# A helical minibinder on the surface of an acyl-CoA thioesterase

The surface this binder covers is a patch of strands and loops on an acyl-CoA thioesterase from an Armatimonadota bacterium. Arginines and a lysine give it positive charge, while a tyrosine, a proline and several valines offer nonpolar surface.

Target sequence: MRVYRLDLTVPDEAVDENAHVNNVEYIRWMEEAARAHAAHQGSTAAAQAIGATWYARAIRVEYLRPAFAGEHLAILTWVADFHKVRSLRRYRIFRVTDGVLLAEGETDWVFVDAATGRPRSIPPEVTRLFEVVPEDEAPQSLAGVAPARSL

Starting binder, 90 residues: DSEILEMLEEDKEMVIDLGEKYDDDDEIYEIIEHIHVILGHAEKMLKEGDEEKFRKYAKELIEVVKEILEKVPDNEDFKEILKQFEEILQ

Co-folded model of the target and the binder:
């Protein structure tokens, strides 16, 4: 899957005292979507087979609109780039009922040796499991993106 | 400590620029990325108040910076990072 879609209904425990989804929950859902995409593509198993893993060096999130308990959300995620030891992953989070973009995010991943933590070049058997989505092809909406998993 | 956190932020920016400078040398680039990873670990430990682990990462950083200075001995940015962390640990 070039673009992975994870659907969820906002649980009551995800909202704070202001009835808004807690900002940390967006990061949790982004990580769940990234993990699900990597597992679906076989990337997690491929990295483990060569004694490697992924380290999240940086996470950035822009919070555009609030979300509330009981709302149906869709997290879209895709690989935007591979460069030597790094992979850039992007995210967009939509409310399904009205298609409104709620948040955007990115994770800067580093491919590392699992035993030593040293960065290493990402081999073709890992990079070929994904189709990179350049910025001008990034999904702007849910149109044509079917759910792959629901929480 | 806000002064050390500011230094770490500046060092991470410098390391990004260094990665761009040495993008055509895979060996040097990988060591630069290792420095960046260690800076991130050190920053996390400092924010959590774990001084023992911060000092562990600072020592690890010094060793990796010495490694890269064997390959690029005239690089003033790596020399400055080395000086900063040696001073912190003295």
């Amino acid at each position: 899957m070039r673009v992975y879609r994870l659907d969820l209904t906002v649980p009551d425990e995800a909202v704070d005292e202001n009835a808004h989804v807690n900002n940390v929950e967006y990061i949790r859902w982004m990580e769940e979507a990234a993990r699900a995409h990597a597992a679906h593509q076989g990337s997690t198993a491929a990295a483990q087979a060569i004694g490697a893993t992924w380290y999240a060096r940086a996470i950035r999130v822009e919070y555009l609109r609030p979300a509330f308990a009981g709302e149906h959300l869709a997290i879209l995620t895709w690989v935007a780039d591979f460069h030597k030891v790094r992979s850039l992953r992007r995210y967009r989070i939509f409310r399904v009922t009205d298609g409104v973009l709620l948040a955007e995010g990115e994770t800067d991943w580093v491919f590392v040796d699992a035993a030593t933590g040293r960065p290493r070049s990402i081999p073709p058997e890992v990079t070929r499991l994904f189709e990179v989505v350049p910025e001008d092809e990034a999904p702007q909406s849910l149109a044509g993106v079917a759910p792959a998993r629901s929480l | 400590d806000s002064e050390i956190l500011e230094m770490l932020e500046e060092d991470k920016e410098m390391v990004i620029d260094l990665g761009e400078k040495y993008d055509d040398d895979d060996e040097i680039y990988e060591i630069i990325e290792h420095i960046h990873v260690i800076l991130g670990h050190a920053e996390k430990m400092l924010k959590e108040g774990d001084e023992e682990k911060f000092r562990k990462y600072a020592k690890e950083l010094i060793e990796v910076v010495k490694e890269i200075l064997e390959k690029v001995p005239d690089n003033e940015d790596f020399k400055e990072i080395l000086k900063q962390f040696e001073e912190i640990l003295q």

However plausible they seem, all structures and binding effects here are computed, not measured. Mutations are always in the binder, and the residues they contact belong to the target. Each mutant is made from the current lead, initially the starting design, and only improvements carry forward.

## Along the binder's second helix

What happens with leucine in place of Tyr29, tyrosine in place of Glu33 and isoleucine in place of His41? Tyr29 contacts the target's Lys84 and Arg86, Glu33 forms salt bridges with Arg57 and Arg86, and His41 rests on Tyr55. The predicted effect is strongly negative. No reliable binding arrangement emerges, perhaps because several polar contacts disappear together.

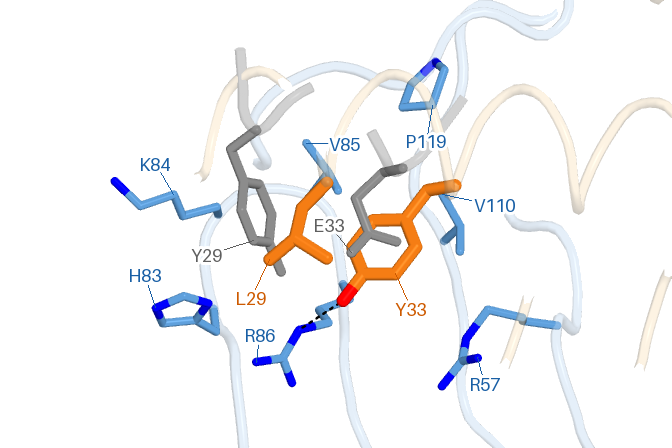
Tyr33 and Leu29 (orange) replace the old side chains (gray) near target Arg57, Lys84 and Arg86 (blue). The close-ups each come from a single predicted structure, whose polar contacts are dashed; the description keeps to bonds found in a majority of the models.

How about methionine in place of Glu33, aspartate in place of His41 and serine in place of Glu67? The glutamates pair with Arg57, Arg86 and Arg118, and the histidine meets Tyr55. The prediction is sharply negative, and the binder's placement becomes uncertain. Lost charge pairing could be responsible.

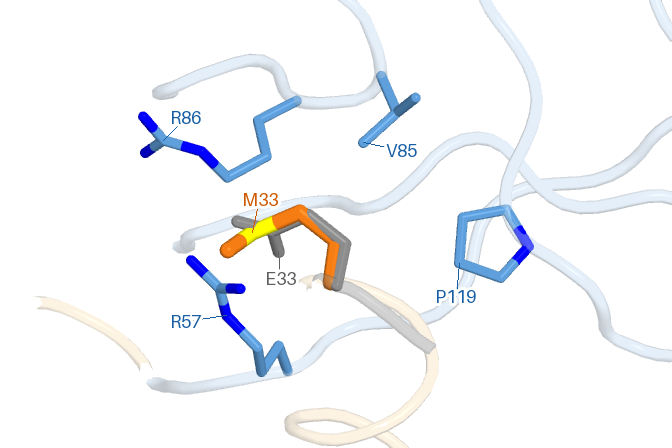
Met33, overlaid on the earlier pose, near target Arg57 and Arg86.

What follows from arginine in place of Asp26, asparagine in place of Glu30 and alanine in place of Val37? Asp26 pairs with Lys84, Glu30 contacts Val85 and Ser121, and Val37 touches Tyr55. A large negative effect is predicted, with no convincing complex. Arginine may repel the lysine, though nothing isolates that change.

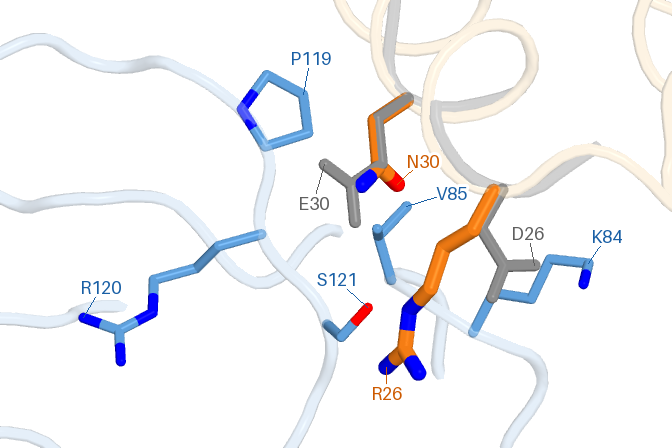
Asn30 and Arg26, overlaid on the earlier pose, near target Lys84, Val85 and Ser121.

What of glutamine in place of Glu33, partner to two arginines, with isoleucine in place of Val37, which lies against Tyr55? The predicted effect is heavily negative. The binder finds no dependable position, possibly because it needs the charge at 33 in this setting.

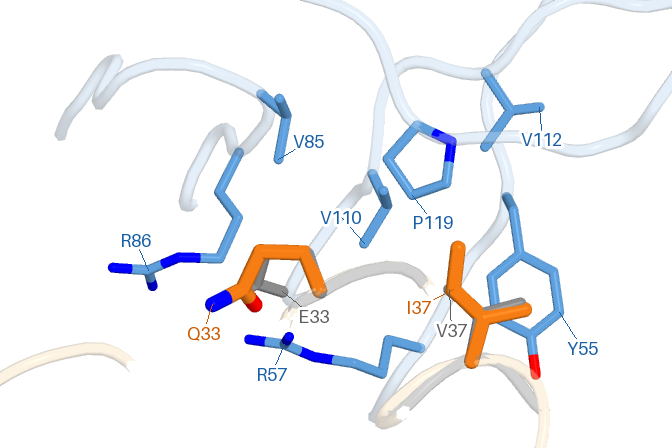
Gln33 and Ile37, overlaid on the earlier pose, near target Tyr55, Arg57 and Arg86.

And phenylalanine in place of Tyr29, with aspartate in place of Val37? The tyrosine hydrogen-bonds to Arg86, and the valine meets Tyr55. The prediction is strongly negative and leaves the complex unresolved. Burying a charge against an aromatic ring is probably costly, and the missing hydroxyl may also matter.

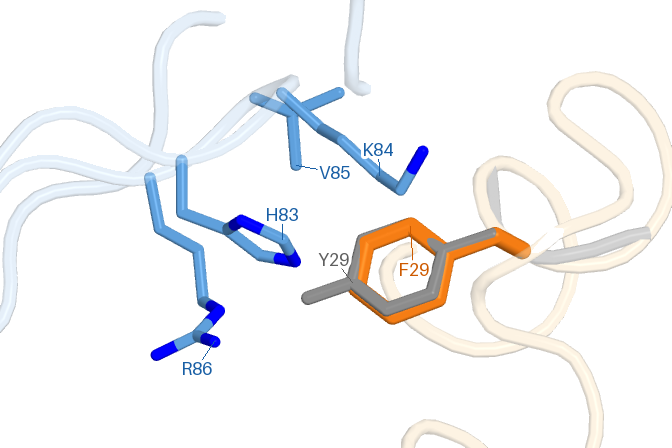
Phe29, overlaid on the earlier pose, near target Lys84 and Arg86.

## Around the target's Arg57, Lys84 and Arg86

What comes of aspartate in place of Ile16, tyrosine in place of His36 and glutamine in place of His41? Ile16, on the first helix, has no stable target contact, His36 lies against Arg57 and hydrogen-bonds to it, and His41 rests on Tyr55.

The predicted effect is strongly positive, and this mutant becomes the current lead. Asp16 forms salt bridges with Arg57 and Arg86, Tyr36 lies against Arg57, and Gln41 only grazes Tyr55. Hydrogen bonds from Tyr29 to Arg86 and His34 to Arg118 are lost. The added charge pairing plausibly outweighs them, but the three mutations share the credit.

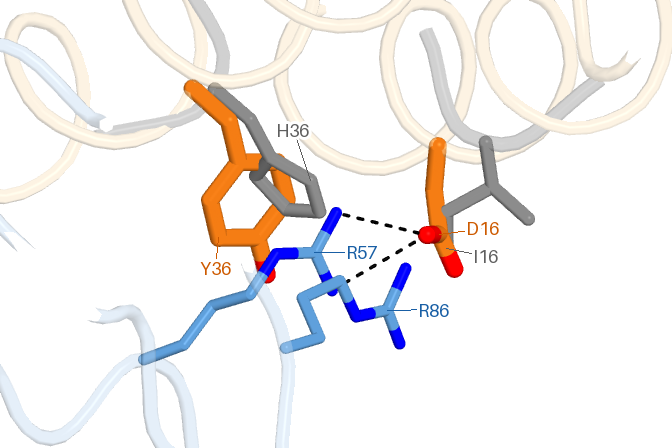
Tyr36 and Asp16 beside target Arg57 and Arg86.

How does the lead respond to proline in place of Glu33 and aspartate in place of Glu67? Glu33 still bridges both arginines, while Glu67 now just brushes Arg118. The effect is predicted to be very negative, with no settled placement. Proline likely disrupts the helix at the heart of the interface.

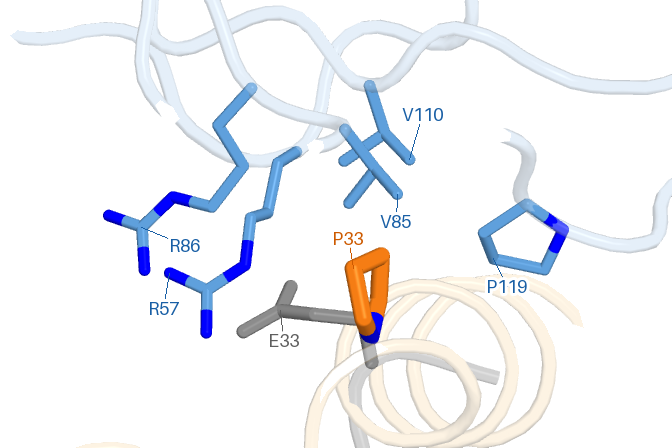
Pro33, overlaid on the earlier pose, near target Arg57, Val85 and Arg86.

Both Asp26 and Tyr29 contact Lys84, so what about glycine in place of Asp26 and arginine in place of Tyr29? The prediction turns sharply negative, and no trustworthy complex forms. Removing an acid and adding a base probably suits this positive loop poorly.

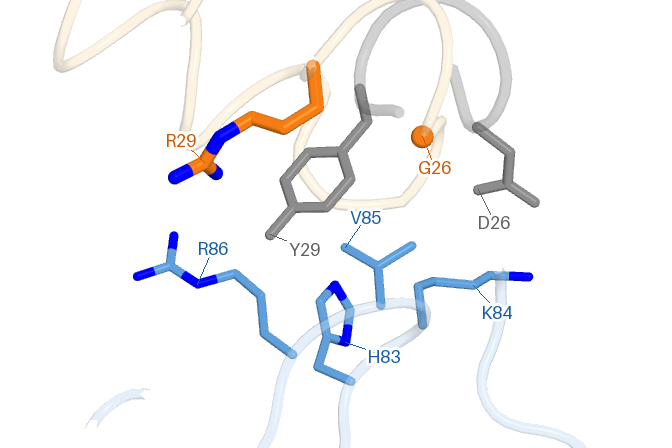
Arg29 and Gly26 near target Lys84 and Arg86.

What should we expect from leucine in place of Asp23 and asparagine in place of Tyr36? Asp23, in a loop, hydrogen-bonds to His83 and has a backbone hydrogen bond with Lys84, while Tyr36 covers Arg57. The predicted effect is strongly negative. The docking is uncertain, perhaps because a polar anchor and an aromatic surface go together.

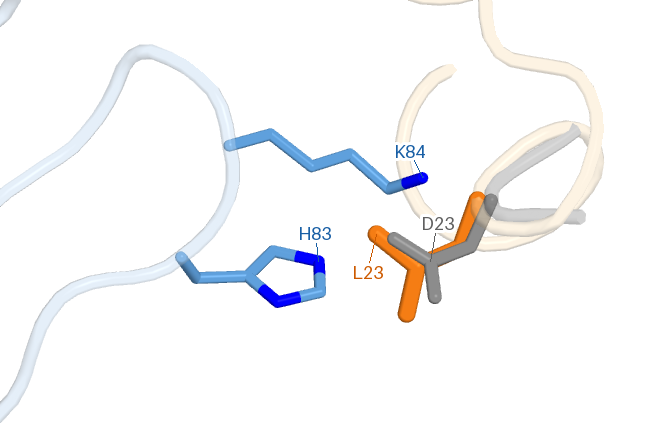
Leu23, overlaid on the earlier pose, near target His83 and Lys84.

Which way does glutamate in place of Asp16 go, alongside leucine in place of Gly40? Asp16 pairs with both arginines, and Gly40 scarcely reaches Tyr55. The predicted effect is negative. Glu16 keeps only the Arg57 bridge, Leu40 presses on Arg57, and Tyr29 regains its bond to Arg86. Either larger side chain may fit less well around the arginines.

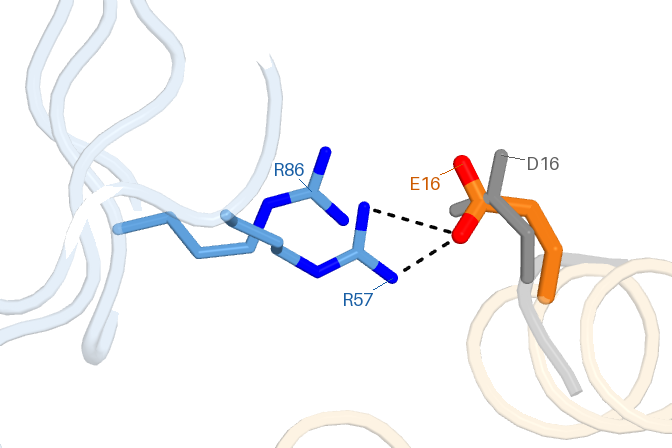
Glu16 beside target Arg57 and Arg86.

## The target's Tyr55 and its neighbours

What about isoleucine in place of Val37, arginine in place of Lys47 and isoleucine in place of Lys71? Val37 sits against Tyr55 and Val110, and neither lysine steadily touches the target. The predicted effect is roughly neutral, so the lead stands. Ile37 also reaches Pro119, while the other two make no lasting contact. The patch apparently accommodates a slightly larger side chain.

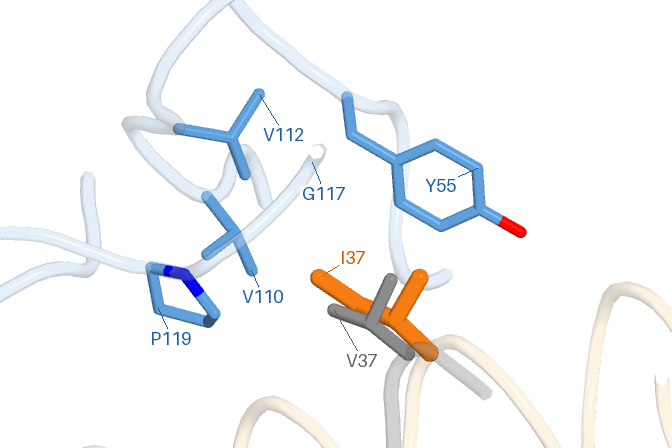
Ile37 among target Tyr55, Val110 and Pro119.

How do phenylalanine in place of Tyr29 and glutamate in place of Tyr36 fare? These tyrosines rest on Lys84 and Arg57, respectively. A large negative effect is predicted. Phe29 touches His83 and Lys84, and Glu36 bridges Arg57 and Arg86, but Glu33 loses its bridge to Arg57. The binder's acids may be competing, so new salt bridges need not be a gain.

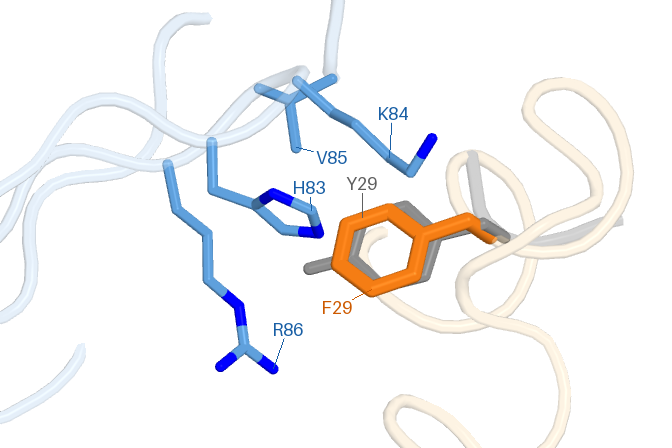
Phe29 beside target His83, Lys84 and Arg86.

What does this lead make of glutamine in place of Glu33 and isoleucine in place of Val37? Glu33 pairs with both arginines, and Val37 meets Tyr55 and Val110. The predicted effect is positive, and both mutations carry forward.

Gln33 hydrogen-bonds to Arg57 and stays against Val85, Arg86 and Pro119, while Ile37 keeps valine's partners. Asp16 loses its Arg86 bridge, but Tyr29 gains contact with Val85 and Arg86, including a hydrogen bond to the latter. The same pair fares badly in the starting design, so background matters. Perhaps Asp16 now supplies the charge once needed at 33.

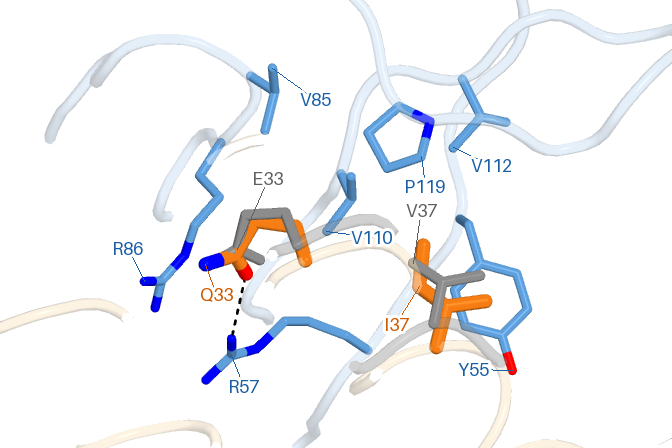
Gln33 and Ile37 near target Tyr55, Arg57, Arg86 and Val110.

## The target's flanking loops

What results from valine in place of Asp26 and asparagine in place of His34? Asp26 pairs with Lys84, and His34 contacts Arg118 and Pro119. The prediction is heavily negative, without a credible binding mode. Weakened contact with both loops is a reasonable guess.

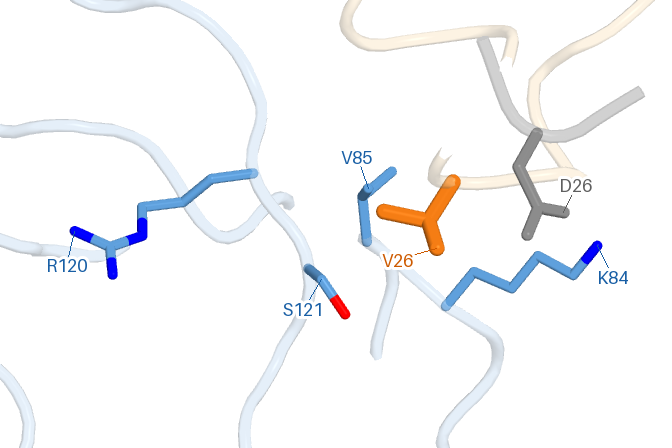
Val26 near target Lys84 and Val85.

And glutamate in place of Asp23, with phenylalanine in place of Ile37? Asp23 bonds to His83 and Lys84, and Ile37 lies on Tyr55 and Val110. The predicted effect is strongly negative, and the binder cannot be placed reliably. The longer acid may misalign, or the ring may be too bulky.

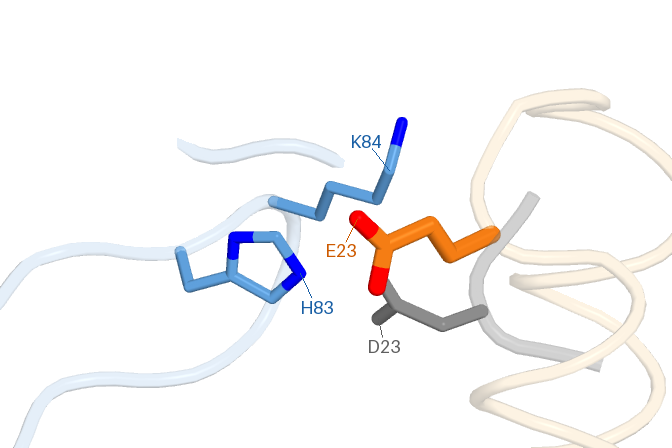
Glu23 beside target His83 and Lys84.

Where do alanine in place of Glu30 and threonine in place of Ile32 take us? Glu30 touches Val85 and hydrogen-bonds to Ser121, whereas Ile32 has no regular target partner. The prediction is positive, making this the current lead. Ala30 only skims Val85 and Pro119, and Thr32 gains no partner. The contacts do not explain the improvement.

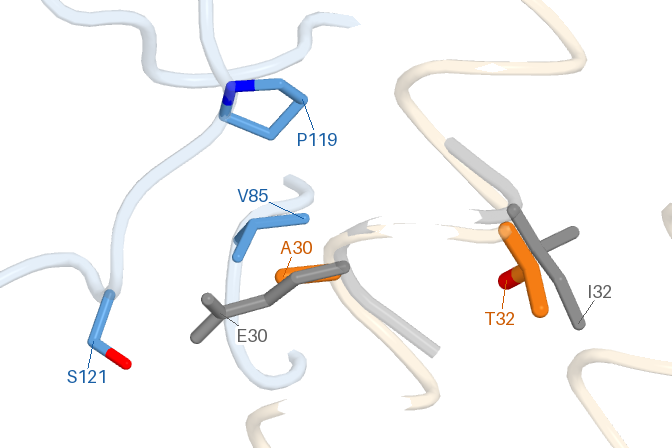
Ala30 and Thr32 with target Val85, Pro119 and Ser121.

What happens with tyrosine in place of Asp23, leucine in place of Tyr29 and serine in place of Ile37? Asp23 bonds to His83 and Lys84, Tyr29 spans His83 through Arg86, and Ile37 covers Tyr55 and Val110. The predicted effect is very negative. No clear arrangement remains, probably because polar and nonpolar contacts suffer together.

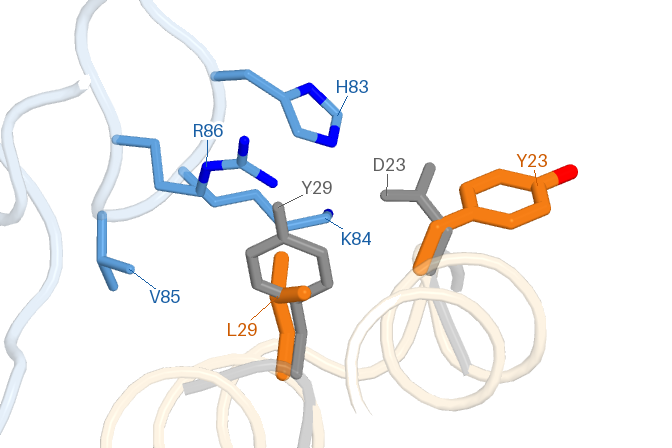
Tyr23 and Leu29, overlaid on the earlier pose, near target His83, Lys84 and Arg86.

## The whole interface

The best design carries Asp16, Ala30, Thr32, Gln33, Tyr36, Ile37 and Gln41, and is predicted to bind far better than the start.

Final sequence: DSEILEMLEEDKEMVDDLGEKYDDDDEIYAITQHIYIILGQAEKMLKEGDEEKFRKYAKELIEVVKEILEKVPDNEDFKEILKQFEEILQ

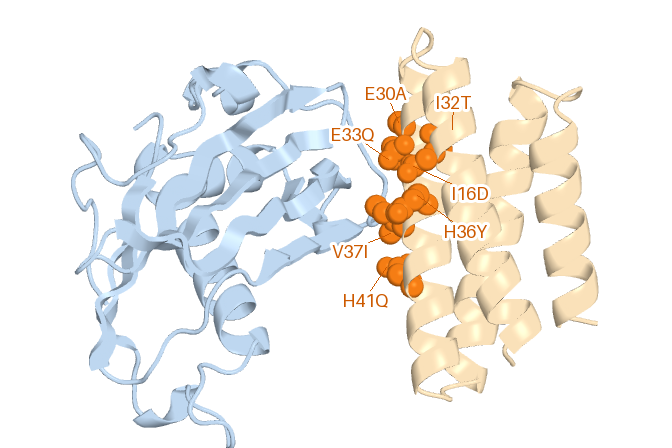
The final complex, with the target pale blue, the binder pale orange and the changed side chains as orange spheres.

What does this target want from a binder? The predictions favor acids spread across its positive surface: Asp16 at Arg57, Asp23 at His83, Asp26 at Lys84 and Glu67 at Arg118. They favor tyrosines at binder positions 29 and 36, lying against the lysine loop and Arg57, and a branched nonpolar residue at 37 against Tyr55 and Val110. His34 covers Arg118 and Pro119. Position 33 suits a polar partner for Arg57, with glutamine favored only in the background containing Asp16, Tyr36 and Gln41.

Because the mutations come in groups, the warnings are inferences. The predictions disfavor replacing the aspartates at 23 and 26 or the tyrosine at 29, putting proline in the contact helix, crowding more acid around the target's Arg57, and making position 37 tiny, polar or bulky.